# A minibinder against phosphoribosyl-AMP cyclohydrolase

The surface covered on this bacterial phosphoribosyl-AMP cyclohydrolase combined strands bearing valine and tryptophan, a loop of mostly small residues, and a C-terminal stretch rich in prolines and aromatic rings. An 82-residue minibinder laid three helices across it.

Target sequence: MKKTSDQSQPAGPDAVSFAPRNSIEQVEEQAELAPKFDADGLITCVTTDAESGEVLMLGYMNTDALARTITTGEAHYWSRSREVLWHKGATSGLVQEVVEMRIDDDQDAVWLRVKVAGSGASCHVGYFSCFYRQVPVGADRINGEALVFVERHKTFDPADVYGDAPNPTRL

Starting binder: PPPLPLSPFSEALLRHLRANASPRSRAKINQFLRDLAAYVAEIRAEGDPGVTDDALEFIIDQEMRDFAVLLHEAEQEEQQQQ

Structure prediction before any mutation:
Amino acid sequence: MKKTSDQSQPAGPDAVSFAPRNSIEQVEEQAELAPKFDADGLITCVTTDAESGEVLMLGYMNTDALARTITTGEAHYWSRSREVLWHKGATSGLVQEVVEMRIDDDQDAVWLRVKVAGSGASCHVGYFSCFYRQVPVGADRINGEALVFVERHKTFDPADVYGDAPNPTRL
Amino acid sequence: PPPLPLSPFSEALLRHLRANASPRSRAKINQFLRDLAAYVAEIRAEGDPGVTDDALEFIIDQEMRDFAVLLHEAEQEEQQQQ
Repeated sequence: MKKTSDQSQPAGPDAVSFAPRNSIEQVEEQAELAPKFDADGLITCVTTDAESGEVLMLGYMNTDALARTITTGEAHYWSRSREVLWHKGATSGLVQEVVEMRIDDDQDAVWLRVKVAGSGASCHVGYFSCFYRQVPVGADRINGEALVFVERHKTFDPADVYGDAPNPTRL
Repeated sequence: PPPLPLSPFSEALLRHLRANASPRSRAKINQFLRDLAAYVAEIRAEGDPGVTDDALEFIIDQEMRDFAVLLHEAEQEEQQQQ
């Protein structure tokens, strides 16, 4: 007996078909989508702002997150520390709309070029990129390892937006 | 249905957002909480035993942060158009 409705074909992670990895030539030179997940079942994901090219964050995807990102056009990530799939913006509406997804030569990393609604802030601290501090290197190490902020101003004031809510980040 | 597992961050943030909220902002908050509850229910219905209240708190905290930014921006835009 078929499912009871046309919508009974749920949009699940297995809606996307990943090809087997049969040869180096097939993986590097042909058009089959054959991602390589690491030993923990994860593929790395770099996410950039499509307009500026700025790197916003680095994240991870398991098979489910990658498949859902492909089918929805909205970024899904796997939290390693919490072991949960999260659809960024699923409730708030601040989704990372995928303008383009690229995959690297051996298909073990993806690059999402995204458009973010609102002020464009992608970091909870209030900066545009999660990479808002510079580590001094080479000659720039004149005064040690003190981080240098490369964004001049936050796109929002966390005190105005969050009040005195305690920061949930874990050390 | 089980209540949303709100972290201390999300509880305090929700209190902050409701303080002096306009009727329009209150409506947006209530709609967000309904959508959030539906999303959490969807996650729970998938039945993954690895999805703990701690994992749900993380998801909720991420969505609460984003919603707070959106609400703030909407309130600023409404003030500028008046």

Every structure and binding outcome here came from computation, and none was measured. Each step made several swaps in the parent sequence, meaning the best design up to that point. Residues belong to the binder unless labelled as the target's.

## The central loop and its neighbouring strands

In step 1, the F32M and D66K variant was predicted to bind less strongly. On helix 2, methionine lost the packing of F32 against target T91. On helix 3, D66 had formed a salt bridge with target K88, and lysine put two positive charges together instead. Either change could have hurt.

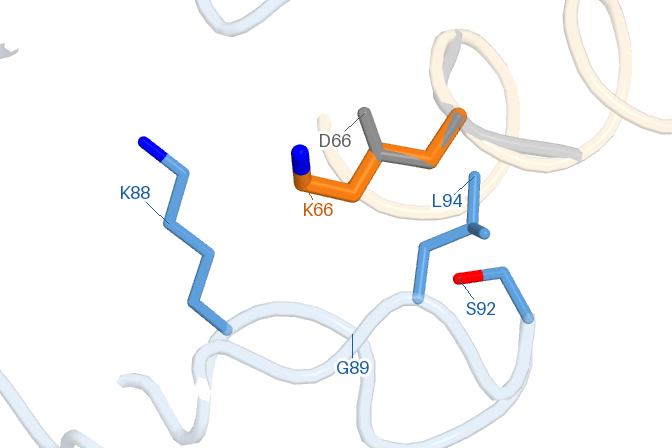
D66K beside target K88, G89, S92 and L94, with the old side chain gray, the new one orange and target residues blue. Dashes in these pictures mark polar contacts in a single prediction; the text counts only contacts that most of the models share.

Step 2 tried Y39D and V69I, which on this prediction would make binding stronger. Y39 on helix 2 had hydrogen-bonded to the backbone of target H87 and rested against target A90; aspartate bonded to target T91 instead. On helix 3, isoleucine kept valine's contact with target F156. A short acceptor may have suited the loop, or extra hydrocarbon the ring. Both swaps entered the parent sequence.

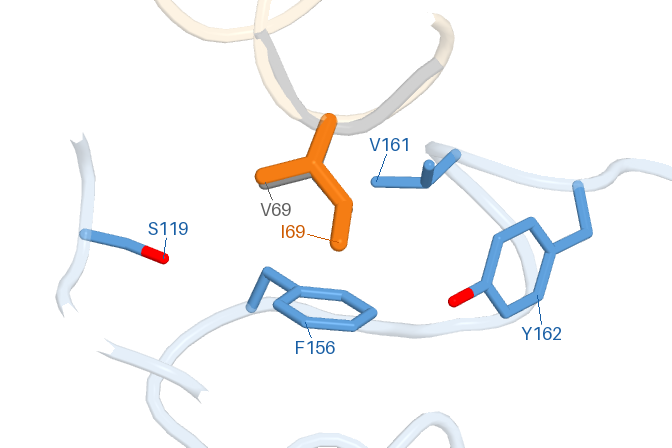
V69I among target S119, F156, V161 and Y162.

Upon D35E, V51I, F58R and E73A in step 3, the modelled complex formed far less readily. F58 on helix 3 had covered target S79, R82, V84 and W86. Arginine kept only target R82 of these and brought its charge near target R170, a plausible source of repulsion. A73 lost a hydrogen bond to target S119, loop residue I51 gained packing on target V84, and E35 stayed peripheral.

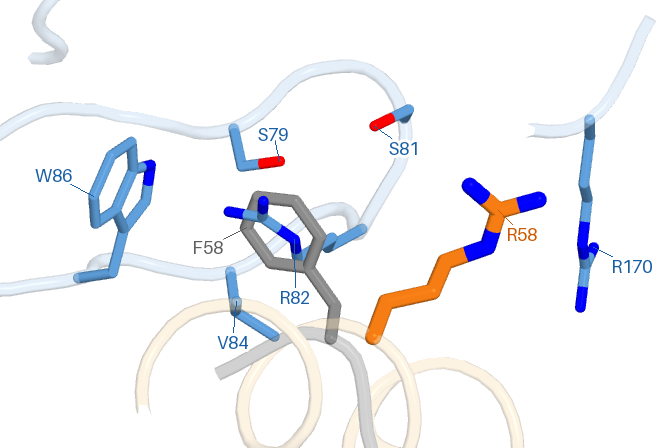
F58R with target S79, S81, R82, V84, W86 and R170.

The F32M and E73M variant of step 4 was expected to bind less strongly. M73, late in helix 3, exchanged its hydrogen bond for packing against target S119 and F156, while M32 only grazed target T91. Two setbacks now shared F32M, suggesting that the flat ring fitted the loop better than a flexible chain.

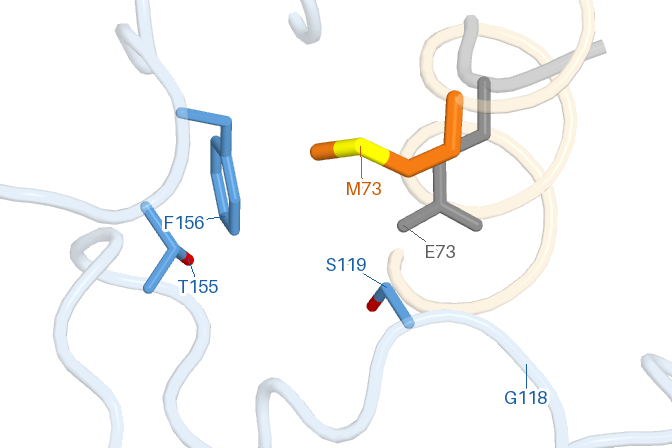
E73M near target G118, S119, T155 and F156.

## The target's C-terminal stretch

Step 5 combined L13K, A55P, I59V and R65Y, and predicted binding became far weaker. L13 and R65 had both leaned on target Y162, and A55 and I59 on target V84. The variant could not be placed reliably, so its contacts were unknown. Proline may have disturbed helix 3, or lysine may have put a charge in helix 1's hydrophobic contact.

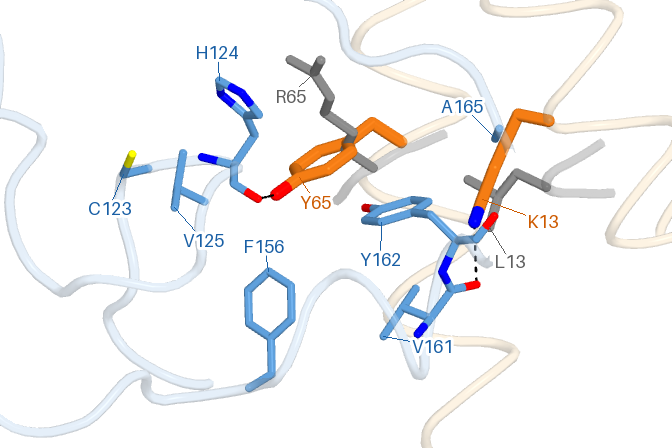
R65Y and L13K with target C123, H124, V125, F156, V161, Y162 and A165.

With F9S and A55G in step 6, the computed complex formed more readily. F9 on helix 1 had lain against target A165, P166 and P168. Serine kept the last contact and hydrogen-bonded to the backbone of target P166, whose carbonyl offered a natural partner for a hydroxyl. Glycine loosened the contact with target V84, and elsewhere E63 gained a hydrogen bond to target W86. Both swaps were carried forward, their shares of the gain unknown.

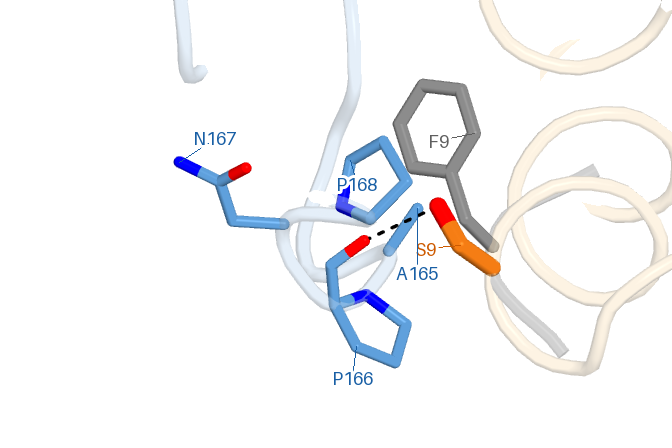
F9S beside target A165, P166, N167 and P168.

Step 7's S9G and F32W variant was predicted to bind far less strongly. Glycine gave up serine's hydrogen bond and its packing on target P168, and may have loosened helix 1. Tryptophan bonded to the backbone of target T91 but no longer rested on target S92, perhaps being too bulky for the loop.

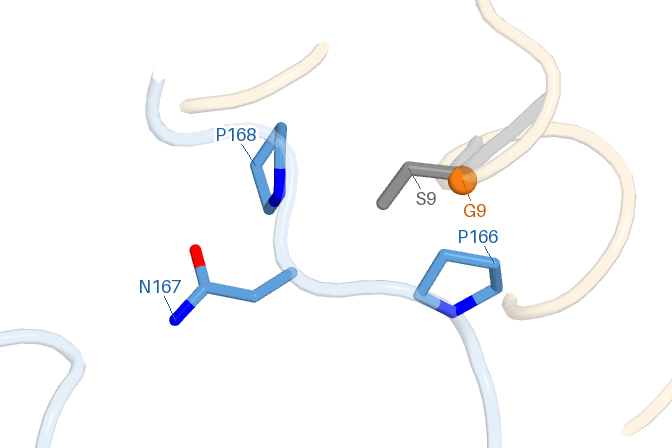
S9G beside target P166, N167 and P168.

## Along helix 3

On the prediction for step 8, D54E and L70A would make binding weaker. D54 had formed salt bridges with target R82 and R170, and glutamate retained only the second. L70 had packed against target G93 and L94, whereas alanine scarcely reached the latter.

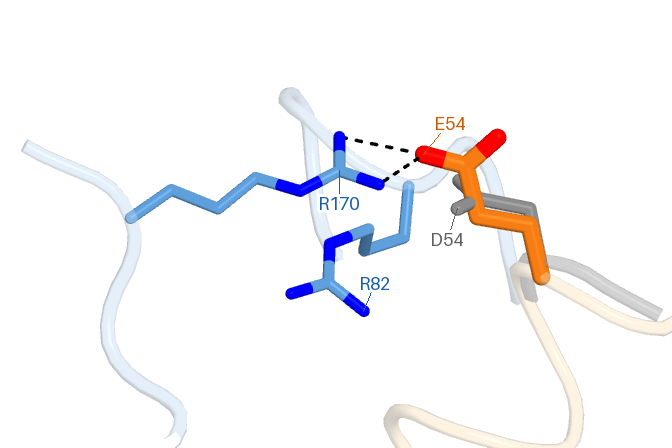
D54E with target R82 and R170.

Upon D54E and Q62M in step 9, the modelled complex formed about as readily. E54 lost both salt bridges this time, while methionine lay against target W86 as glutamine had. Unless methionine masked a cost, this pointed to lost hydrophobic packing at L70 as the trouble in step 8. Here, as with every tie, the parent sequence stayed unchanged.

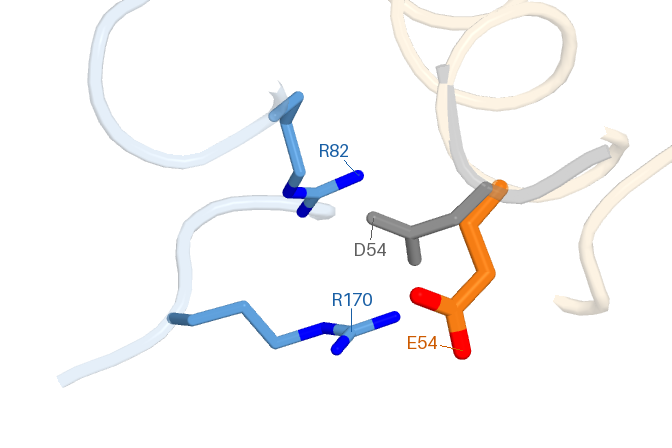
D54E and the target arginines R82 and R170.

In step 10, the Q62E and F67Y variant was expected to bind about as strongly. Glutamate also packed on target W86, suggesting that side-chain length mattered more there than charge. Tyrosine made fuller contact with target S92 than phenylalanine had, without evident benefit.

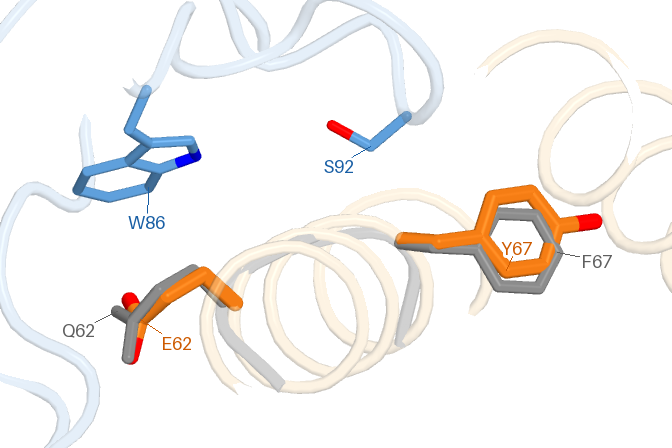
Q62E and F67Y with target W86 and S92.

Step 11's L17Q and E73N left predicted binding essentially no different. Q17 on helix 1 lost a marginal contact with target V161, and N73 surrendered the hydrogen bonds to target S119. Those bonds therefore seemed dispensable, although new contacts from D66 and L70 to target S92 may have compensated.

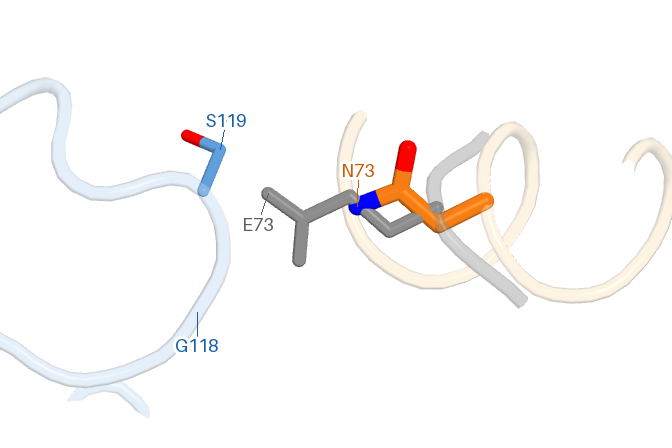
E73N near target G118 and S119.

After R34E, D35K, Q62E and E77A in step 12, the computed complex formed about as readily. Positions 34 and 77 had no lasting target contact before or after. The longer K35 packed on target T91, which aspartate had only brushed, and E62 again preserved the contact with target W86.

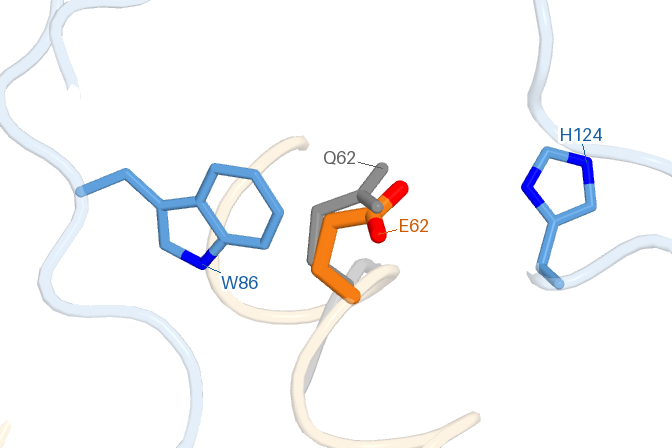
Q62E beside target W86 and H124.

The G55N and F58Y variant of step 13 was predicted to bind about as strongly. Asparagine added packing and a hydrogen bond to the backbone of target R82. Tyrosine lost target W86 but still covered target S79, R82 and V84, consistent with an aromatic ring suiting this patch.

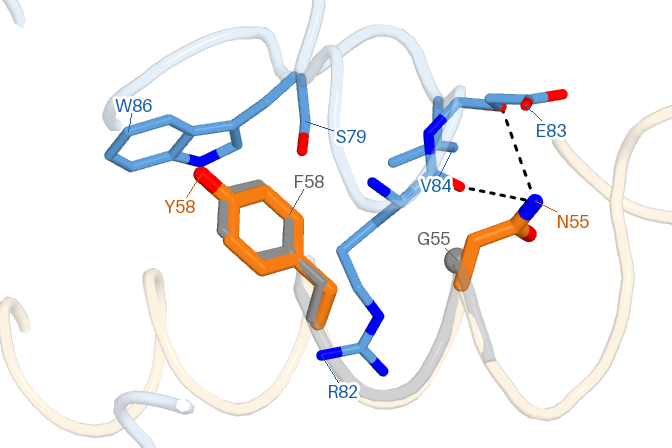
F58Y and G55N with target S79, R82, E83, V84 and W86.

## Charged contacts and the rim

In step 14, D35Q and E46Q made no real difference to predicted binding. Q35 rested against target T91, while neutralizing E46 on helix 2 removed its salt bridge with target R68. Such pairs often contribute little where water competes for both charges.

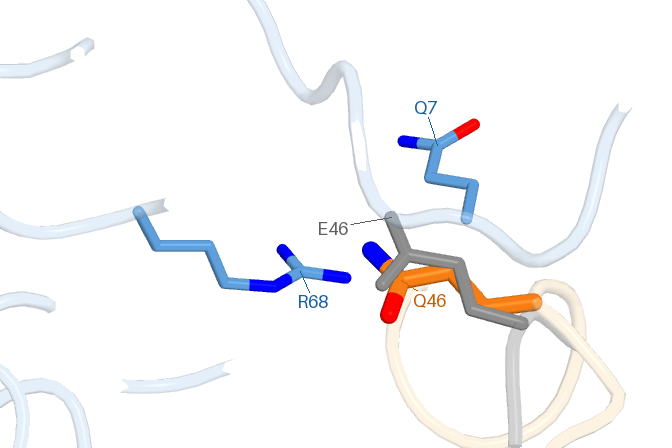
E46Q near target Q7 and R68.

Upon P8V, L13V, E57D and D66H in step 15, the modelled complex formed about as readily. V8 remained marginal, the shorter V13 withdrew from target Y162, and D57 lost salt bridges to target R82 and R170. Histidine replaced the salt bridge to target K88 with a hydrogen bond. Being mostly neutral, it plausibly avoided the repulsion that lysine faced in step 1.

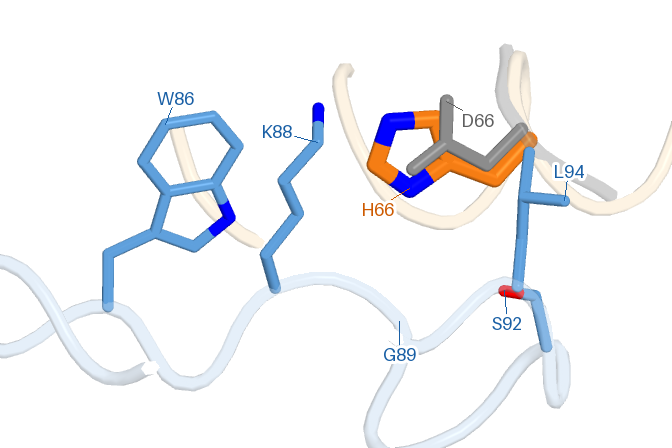
D66H among target W86, K88, G89, S92 and L94.

Step 16's variant, with E42A, R44K, V51L and A68G, was expected to bind more strongly. Positions 42 and 44 on helix 2 made no stable target contact, and L51 came only into glancing contact with target V84. G68 lost alanine's packing on target Y162 and just skimmed target V161. These contacts did not explain the gain. All four swaps joined the parent sequence.

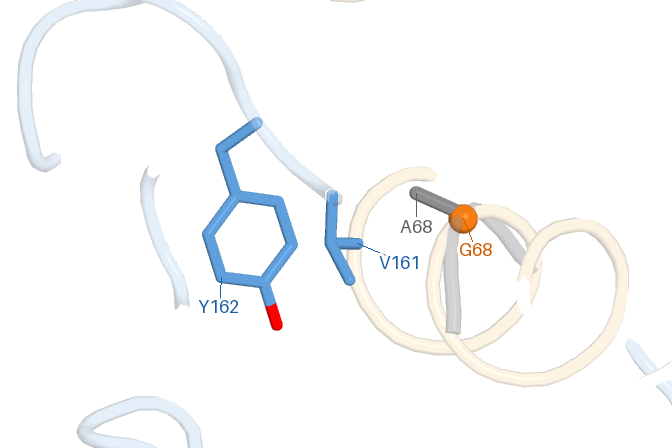
A68G beside target V161 and Y162.

On the prediction for step 17, A27V, R34D, D35K and E46A would leave binding much the same. Positions 27 and 34 stayed off the interface. K35 packed on target T91 and hydrogen-bonded to the backbone of target A90, while A46 lost the salt bridge to target R68. The effects were either small or offsetting.

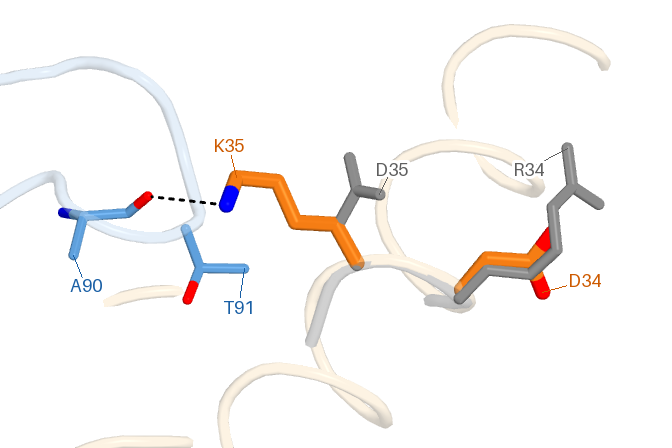
D35K and R34D with target A90 and T91.

## The whole interface

The best design came from step 16 and was predicted to bind far more strongly than the start, with a confidently modelled interface. It carried F9S, Y39D, E42A, R44K, V51L, A55G, A68G and V69I.

Final binder: PPPLPLSPSSEALLRHLRANASPRSRAKINQFLRDLAADVAAIKAEGDPGLTDDGLEFIIDQEMRDFGILLHEAEQEEQQQQ

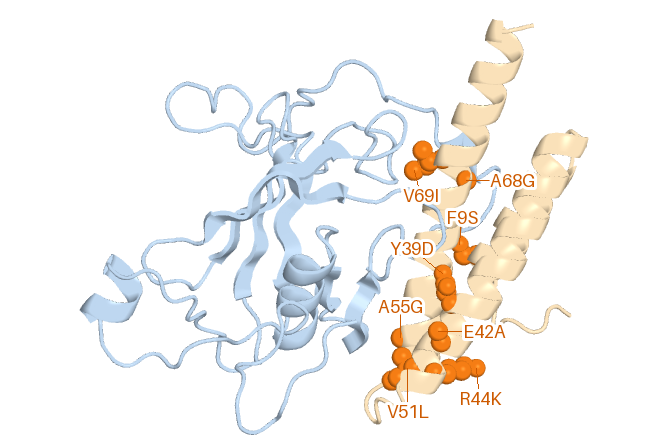
The final complex, with the target pale blue, the binder pale orange and side chains that differ from the start as orange spheres.

The predictions favored a hydrophobic face on helix 3: an aromatic ring at 58 over the target's strands, isoleucine at 69 against target F156, and leucine at 70 against target L94. Around target T91, they favored phenylalanine at 32 and aspartate at 39. E63 hydrogen-bonded along the backbone of target G89 to S92 and looked central, though it was never varied. On helix 1, a small hydroxyl at 9 suited target P166. Positions 35, 46 and 62 tolerated several side chains.

Because swaps always came in groups, each preference remained an inference. With that limit, the predictions favored avoiding positive charge at 58 and 66, methionine or tryptophan at 32, glycine at 9 and alanine at 70.